# Reshaping an antibody against CutA

A tryptophan on a beta strand, bringing a broad aromatic face, was the most distinctive residue of this site. It belonged to the target, the divalent-cation tolerance protein CutA from a Marinimicrobia bacterium.

Target sequence: MTIVSYILLQSTTDSLSIAKNLSKKLVDKKLSPCVHIIHSPNTYYKWEGETISTKEYIILIKTNNLNKEKIISLLNKEHNYNNPEILSRSFTIESKDYIKWFDKELNE

Starting antibody Fv: VH: QVKLQQSGAEFVKAGASVKLSCKTSGYNFIRRQMHWVKQSPGQGLEWIGEIVVVQDITNYNQKFKGKATLTVDKSSSTAYMHLNSLTSEDSAVYYCTSRDRHRYSWGQGTTVTVSS VL: DIELTQSPLSLPVSLGDQASISCTSSQSHLYENENTDVHWYLQKPGQSPKLLIYTVSHRASGVPDRFSGSGSGTDFTLKISRVEAADLGIYFCSQRVEDLTTFGGGTKLEIK

In silico complex, binder last:
Amino acid sequence: MTIVSYILLQSTTDSLSIAKNLSKKLVDKKLSPCVHIIHSPNTYYKWEGETISTKEYIILIKTNNLNKEKIISLLNKEHNYNNPEILSRSFTIESKDYIKWFDKELNE
Amino acid sequence: QVKLQQSGAEFVKAGASVKLSCKTSGYNFIRRQMHWVKQSPGQGLEWIGEIVVVQDITNYNQKFKGKATLTVDKSSSTAYMHLNSLTSEDSAVYYCTSRDRHRYSWGQGTTVTVSS
Amino acid sequence: DIELTQSPLSLPVSLGDQASISCTSSQSHLYENENTDVHWYLQKPGQSPKLLIYTVSHRASGVPDRFSGSGSGTDFTLKISRVEAADLGIYFCSQRVEDLTTFGGGTKLEIK
């Protein structure tokens, strides 16, 4: 029996249109029941040897282990960065009614 | 080496349409955003819009909605801008510029001259 | 509607002078940190614009260190510490907010 686990996928882009279109597509395809776009007005990183600060949009994608690889494939295909951030971490849903809704809104 | 090669000058009558091209090489065309910019004689730069190539998303300056249409041919790494219903106010130099995050590469510009 | 206002429109200088160009954004209070996507370009006579400064203060590759950018909020400045003949031309600032780009009106740097 495959154990279902919940995972949070995270990616980041400097394009609001990319973030919005990915989020809508993920929900419409039932790959995630809920995607957050979080504005990050001050994102620090190295660029060509310089530490820079710029605005980015963080895409937080709630899903399960069964849909994980399909989402990673979609992000790699449709992201505007050559080397996009794609991170995953586990989470626990603490509300039984939320679990029912969450599972209903995902592909099996 | 990133290169943006724009099509040649256009001399057209008012009311006509024109399609400008911007052929690119030396980078991943799919991953960059292509912008188009207008420079009228004696005036500054006006942003027309962008196409986010990977998803075929266009974002336009509201002033140019209905005037400009941005498209791409991914197989030839070429961006296009169609300008319709030309008037003398559309006479300008038009630039394509490719954005990869903080890198901007400019084409050489295409002069459009609209006669009445 | 975001506007960028450059001043001055014309800046006559002698070679070796210090020059300073100002760019002010109308979008001061909509999103407090949106102004990090402010860039500066130089358009030399007969050429296309070329990026000088990206993200307020970072010099593009090959740009000499006599060029510096600064600013925050709505007010941004480009400084040239010692003007050379190669620096003459028209300077533009730009800002990108939520996928929309705006250019300033330009500043012509020219010999007195």

Every structure and outcome here was predicted computationally, and none was tested experimentally. Antibody residues carry HC (heavy chain) or LC (light chain), and unprefixed residues are the target's. Numbering runs sequentially along each chain.

Initially, HC Arg101, HC His102, HC Arg103 and LC Tyr54 surrounded that tryptophan, Trp47. Each round was compared with the baseline, the best design so far.

## Round 1: serine in place of LC Asn35, glutamate in place of LC Asp37

In silico, this pair improved affinity and became the baseline. LC Asn35 had made no steady contact, whereas the serine hydrogen-bonded to Asn42, Ser53 and the Pro41 backbone and rested against Thr54. Its small size probably let the loop approach closely. LC Glu37, replacing a residue without steady contacts, sat near the similarly charged Asp14, making serine the likelier contributor.

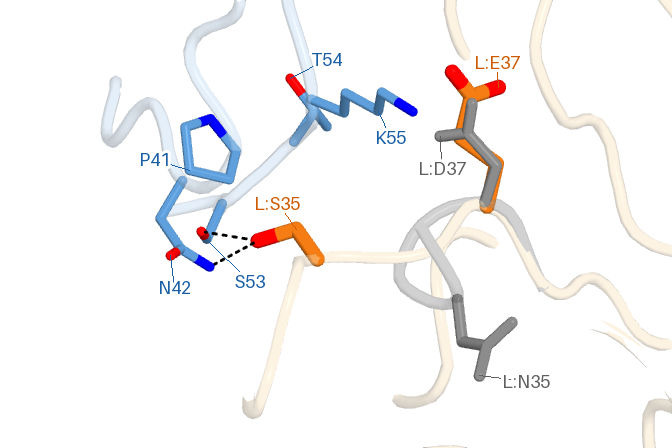
Serine in place of LC Asn35 and glutamate in place of LC Asp37 near Pro41, Asn42 and Ser53, with old side chains gray (overlaid on the new pose), new ones orange and target residues blue. These views use one predicted model apiece and draw its polar contacts as dashes; some don't hold up in repeat predictions, and the text doesn't count them.

## Round 2: leucine in place of LC Asn33, glutamate in place of LC Asp99

The predicted binding outcome was a large loss. LC Asn33 had made a backbone hydrogen bond to Asn42, while LC Asp99 hydrogen-bonded along Ser15, Leu16 and Ser17. Aspartate suits the start of a helix, and glutamate may have overreached, but the model could not place this variant reliably.

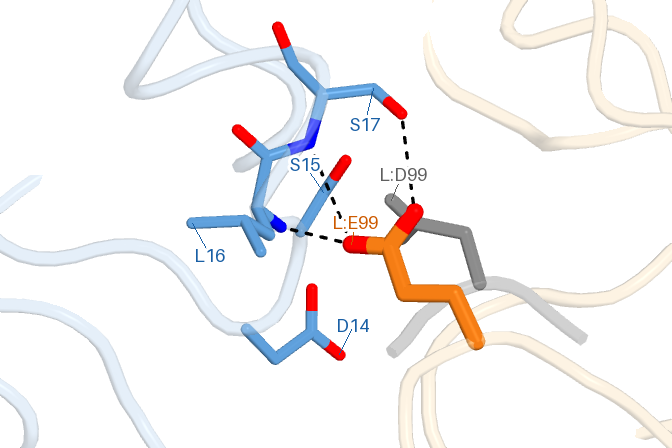
Glutamate in place of LC Asp99, with Ser15, Leu16 and Ser17.

## Round 3: isoleucine in place of LC Tyr54, valine in place of LC Glu98

These substitutions destabilized the modelled complex. The tyrosine had lain against Trp47 and Ile52, and the glutamate against Leu16. Their shorter replacements only grazed the target, suggesting that hydrophobicity could not make up for lost reach.

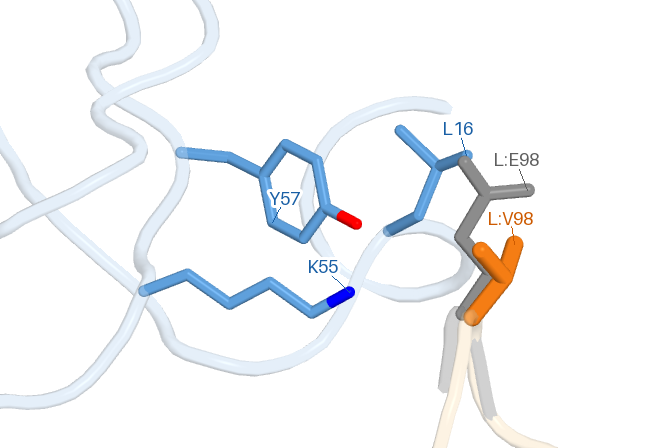
Valine in place of LC Glu98, with Leu16 and Tyr57.

## Round 4: serine in place of HC Arg103, asparagine in place of LC Ser35

Here, predicted binding was diminished. HC Ser103 lost the arginine's contact with Trp47 and its salt bridge to Glu48. Back at LC position 35, asparagine kept only the hydrogen bond to Ser53. Either loss could have mattered.

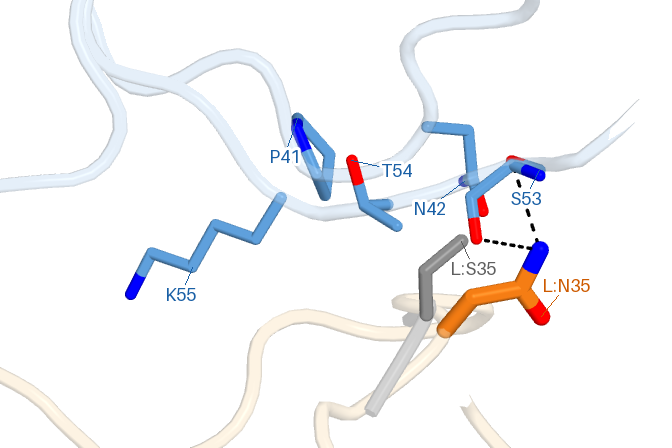
Asparagine in place of LC Ser35, with Pro41, Asn42 and Ser53.

## Round 5: glutamate in place of HC Arg99, threonine in place of HC Arg101

Computed affinity declined sharply. HC Arg99 had formed a salt bridge with Asp14, and HC Arg101 had nestled among Tyr45, Trp47 and Tyr81. No dependable structure emerged, though swapping positive charge for negative beside Asp14 was plausibly costly.

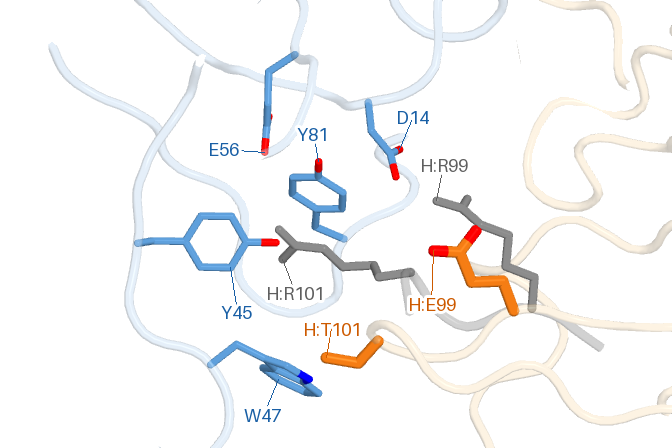
Glutamate in place of HC Arg99 and threonine in place of HC Arg101, with Asp14, Tyr45 and Trp47.

## Round 6: histidine in place of HC Ile57, leucine in place of HC Arg99

Against the baseline, this was a large predicted loss. The isoleucine had fitted against Ser17, Ile18 and Asn21 on a helix that histidine merely brushed. Uncharged leucine gave up the Asp14 salt bridge, and hydrogen bonds gained elsewhere apparently could not compensate.

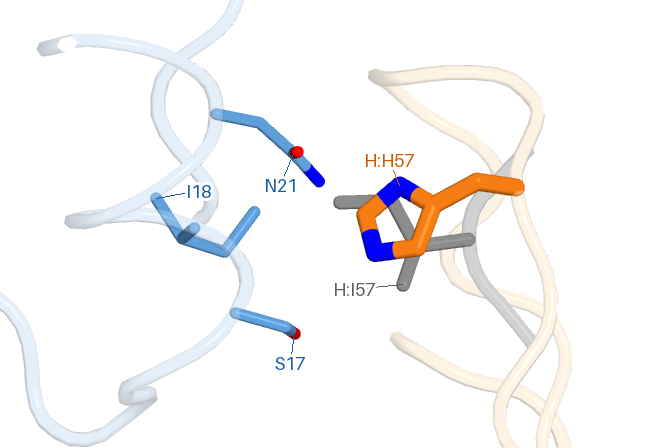
Histidine in place of HC Ile57, with Ser17, Ile18 and Asn21.

## Round 7: tyrosine in place of LC Glu34, asparagine in place of LC Arg96

The pair strongly destabilized the predicted complex. Tyrosine traded the glutamate's Lys55 salt bridge for contact with Asn42, and asparagine lost the arginine's hydrogen bond to the Asp14 backbone. LC Ser35 also let go of Pro41 and Ser53, suggesting that the loop had shifted.

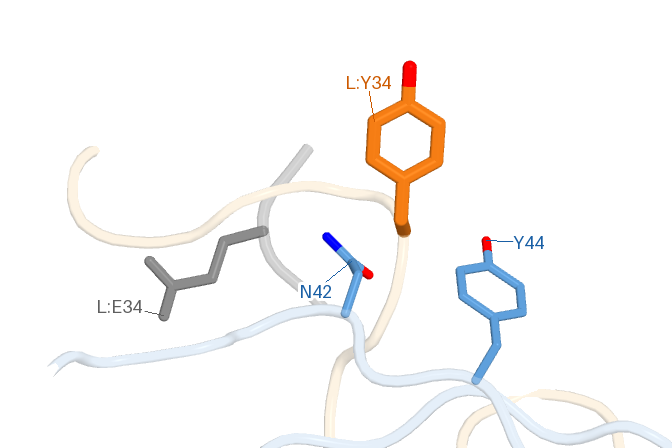
Tyrosine in place of LC Glu34, with Asn42 and Tyr44 and the old binder overlaid on the new pose.

## Round 8: glutamate in place of HC Asp56, isoleucine in place of LC Thr55

Modelled binding was enhanced, and both substitutions joined the baseline. LC Thr55 had skimmed Ser53 and Thr54, whereas the larger isoleucine settled against Thr54, probably filling a gap. HC position 56 made no steady contact in either form. Elsewhere, HC Arg101 gained a salt bridge to Asp14 and LC Glu37's unfavorable approach to it disappeared, so the credit was uncertain.

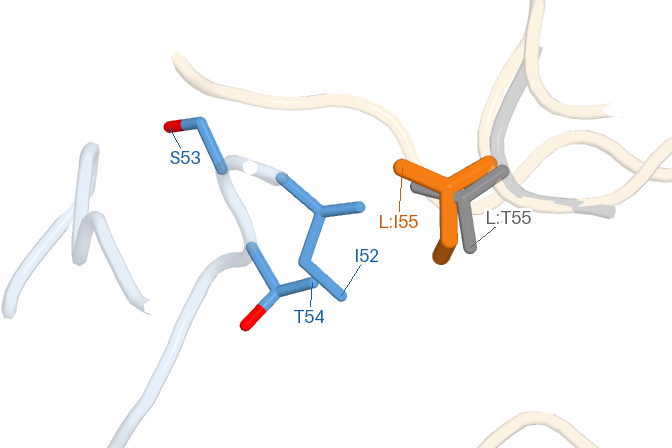
Isoleucine in place of LC Thr55, with Ile52, Ser53 and Thr54.

## Round 9: histidine in place of LC Tyr31, tryptophan in place of LC Ser35

In silico, affinity declined. The tyrosine had leaned on His39 and Pro41, and the serine had hydrogen-bonded to Pro41, Asn42 and Ser53. Neither replacement held a steady contact. Tryptophan was probably too bulky for the serine's niche.

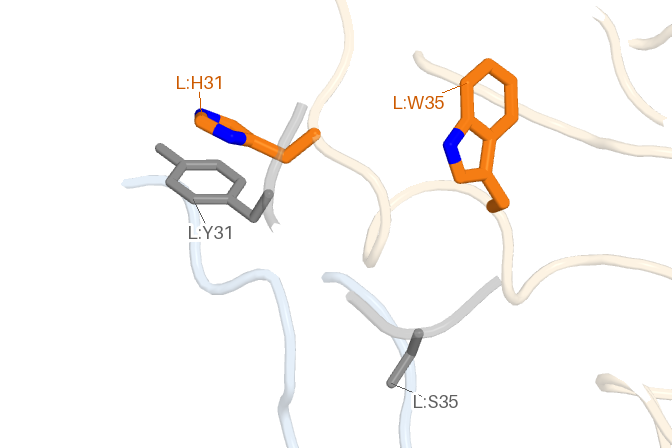
Histidine in place of LC Tyr31 and tryptophan in place of LC Ser35, with the old binder overlaid on the new pose and no target residue near enough to draw.

## Round 10: isoleucine in place of HC Val52, tyrosine in place of HC Asp100

The predicted outcome was a gain, making this the new baseline. HC Asp100 had hardly reached Trp47 and Asn82. Tyrosine pressed against both, as well as Tyr81, and hydrogen-bonded to the Asn82 backbone. A ring with a polar tip suited this mixed surface and probably contributed more than HC Ile52, which kept valine's contact with Ile18.

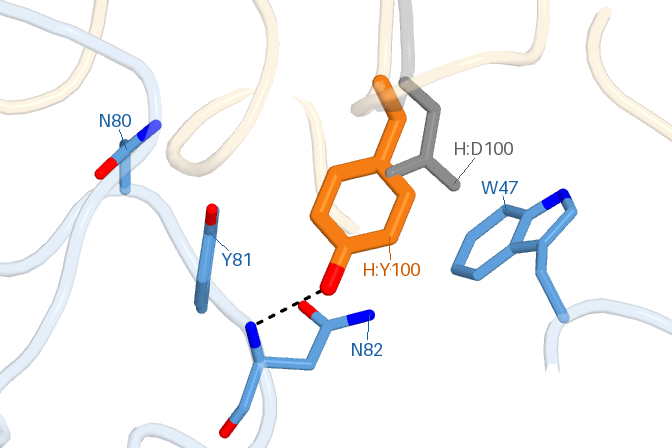
Tyrosine in place of HC Asp100, with Trp47, Tyr81 and Asn82.

## Round 11: serine in place of HC Arg101, tyrosine in place of LC Arg96

These changes greatly destabilized the computed complex. Serine still touched Trp47 but lost the arginine's Tyr45 hydrogen bond, Tyr81 contact and Glu56 salt bridge. Neighboring HC Tyr100 lost hold of Tyr81 and Asn82, while LC Tyr96 only grazed Asp14, whose backbone the arginine had bonded.

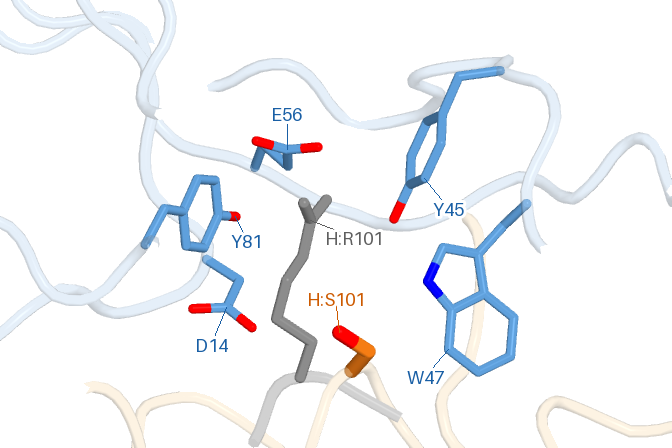
Serine in place of HC Arg101, with Tyr45, Trp47, Glu56 and Tyr81.

## Round 12: leucine in place of HC Ile57, asparagine in place of LC Ser35

Predicted binding was diminished by this pair. Leucine preserved isoleucine's contacts with Ser17, Ile18 and Asn21, but asparagine kept none of serine's. That pointed toward LC position 35, where larger residues again seemed to fit poorly.

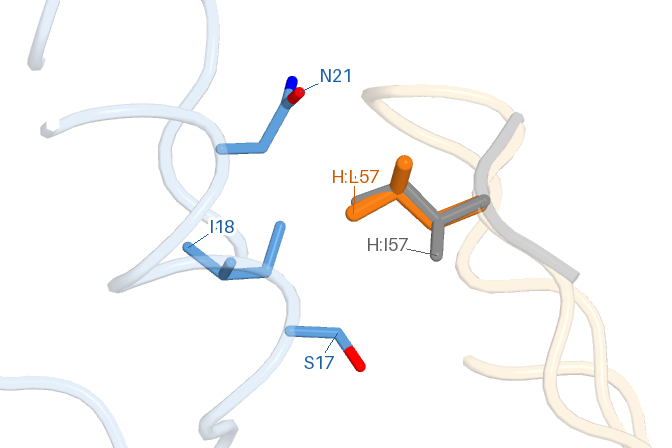
Leucine in place of HC Ile57, with Ser17, Ile18 and Asn21.

## Round 13: isoleucine in place of HC Arg101, glutamate in place of LC Asn33

Modelled affinity fell far below the baseline. Isoleucine still met Trp47 and Tyr81 but could not bond to Tyr45 or Glu56, suggesting that nonpolar contact alone was insufficient. LC Glu33 also lost the backbone hydrogen bond to Asn42, and its neighbors slipped off Pro41.

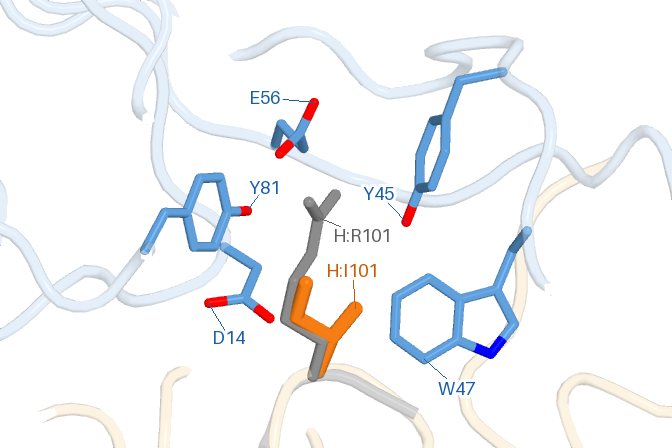
Isoleucine in place of HC Arg101, with Tyr45, Trp47, Glu56 and Tyr81.

## Round 14: lysine in place of HC Arg31, aspartate in place of LC Asn33

The predicted outcome was a wash, so the baseline stayed. Lysine, also long and positive, kept arginine's hydrogen bonds to the Asn76 and His79 backbone, though not to Lys77. Aspartate, close to asparagine in shape, preserved the backbone bond to Asn42.

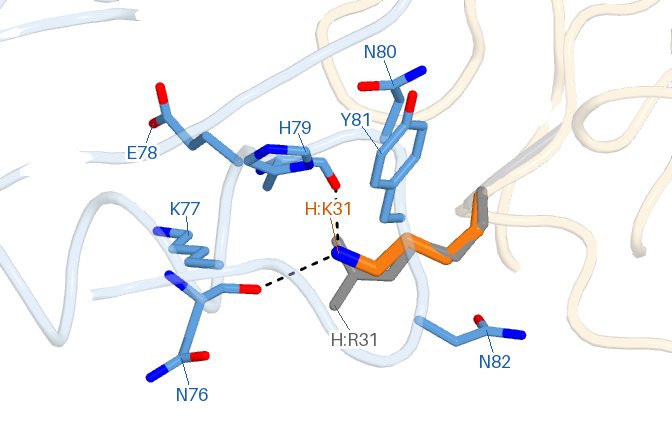
Lysine in place of HC Arg31, with Asn76, Lys77 and His79.

## Round 15: tyrosine in place of HC Asn59, threonine in place of LC Tyr54

This pair severely destabilized the modelled complex. HC Tyr59 kept asparagine's hydrogen bond to Ser17, but HC Ile57 lost Ile18 and Asn21, perhaps nudged aside by the ring. LC Thr54 lost contact with Trp47, apparently lacking reach as isoleucine had.

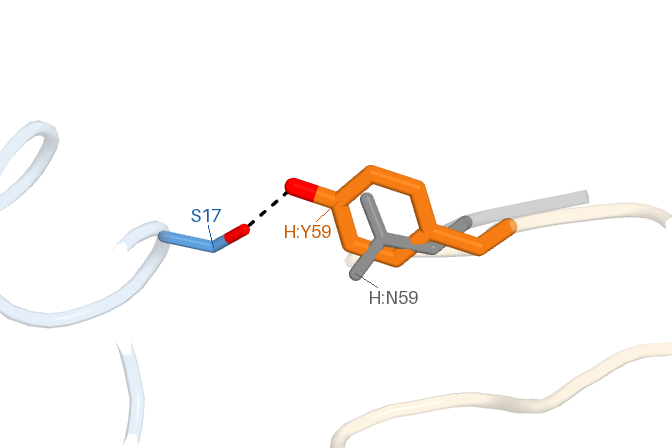
Tyrosine in place of HC Asn59, with Ser17.

## Round 16: serine in place of HC Arg31, tryptophan in place of HC Arg101

Here, computed binding was greatly diminished. One arginine had bonded to the backbone around Asn76 and His79, the other to Tyr45 and Glu56. Serine lacked the length and tryptophan the charge, but the predicted arrangement was too uncertain to show what happened.

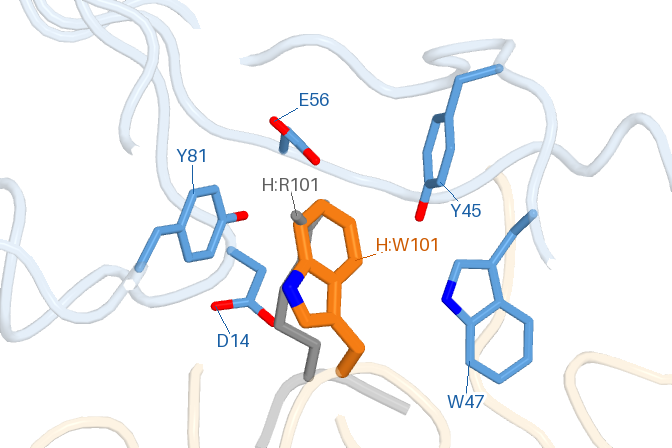
Tryptophan in place of HC Arg101, with Tyr45, Trp47, Glu56 and Tyr81.

## The final design

The best design came from round 10, carrying LC Ser35, LC Glu37, LC Ile55, HC Ile52, HC Glu56 and HC Tyr100. It was predicted to bind far better than the starting antibody, with a confidently modelled interface.

Final sequence: VH: QVKLQQSGAEFVKAGASVKLSCKTSGYNFIRRQMHWVKQSPGQGLEWIGEIIVVQEITNYNQKFKGKATLTVDKSSSTAYMHLNSLTSEDSAVYYCTSRYRHRYSWGQGTTVTVSS VL: DIELTQSPLSLPVSLGDQASISCTSSQSHLYENESTEVHWYLQKPGQSPKLLIYIVSHRASGVPDRFSGSGSGTDFTLKISRVEAADLGIYFCSQRVEDLTTFGGGTKLEIK

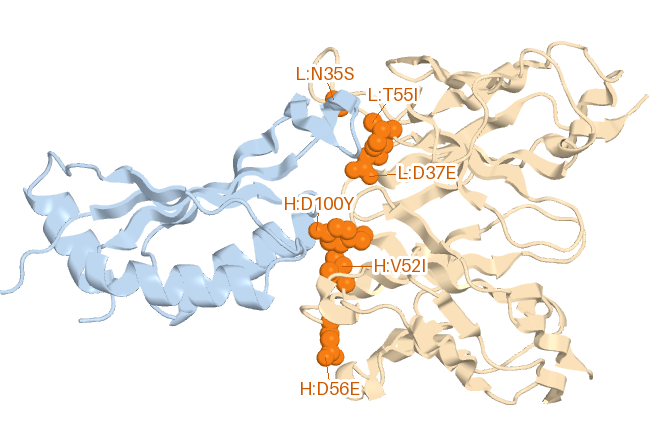
The final complex, with the target pale blue, the antibody pale orange and side chains that differ from the start as orange spheres.

## What this target wants

Substitutions always came in pairs, so individual preferences remain inferences. Around Trp47, the predictions favored long or aromatic side chains: HC Tyr100, HC Arg101, HC Arg103 and LC Tyr54. Every variant replacing HC Arg101 fared far worse, plausibly because arginine both lay against rings and bonded to Tyr45 and Glu56.

Along the neighboring strands, they favored a small polar residue at LC position 35, isoleucine at LC position 55, and asparagine or aspartate at LC position 33. The Ile18 helix suited aliphatic residues at HC positions 52 and 57, with LC Asp99 at its start. Elsewhere, they favored arginines at HC position 99 and LC position 96 facing Asp14, LC Glu34 facing Lys55, and arginine or lysine at HC position 31.

The changes to avoid, by these predictions, were breaking salt bridges, shortening the side chains around Trp47 and enlarging LC Ser35.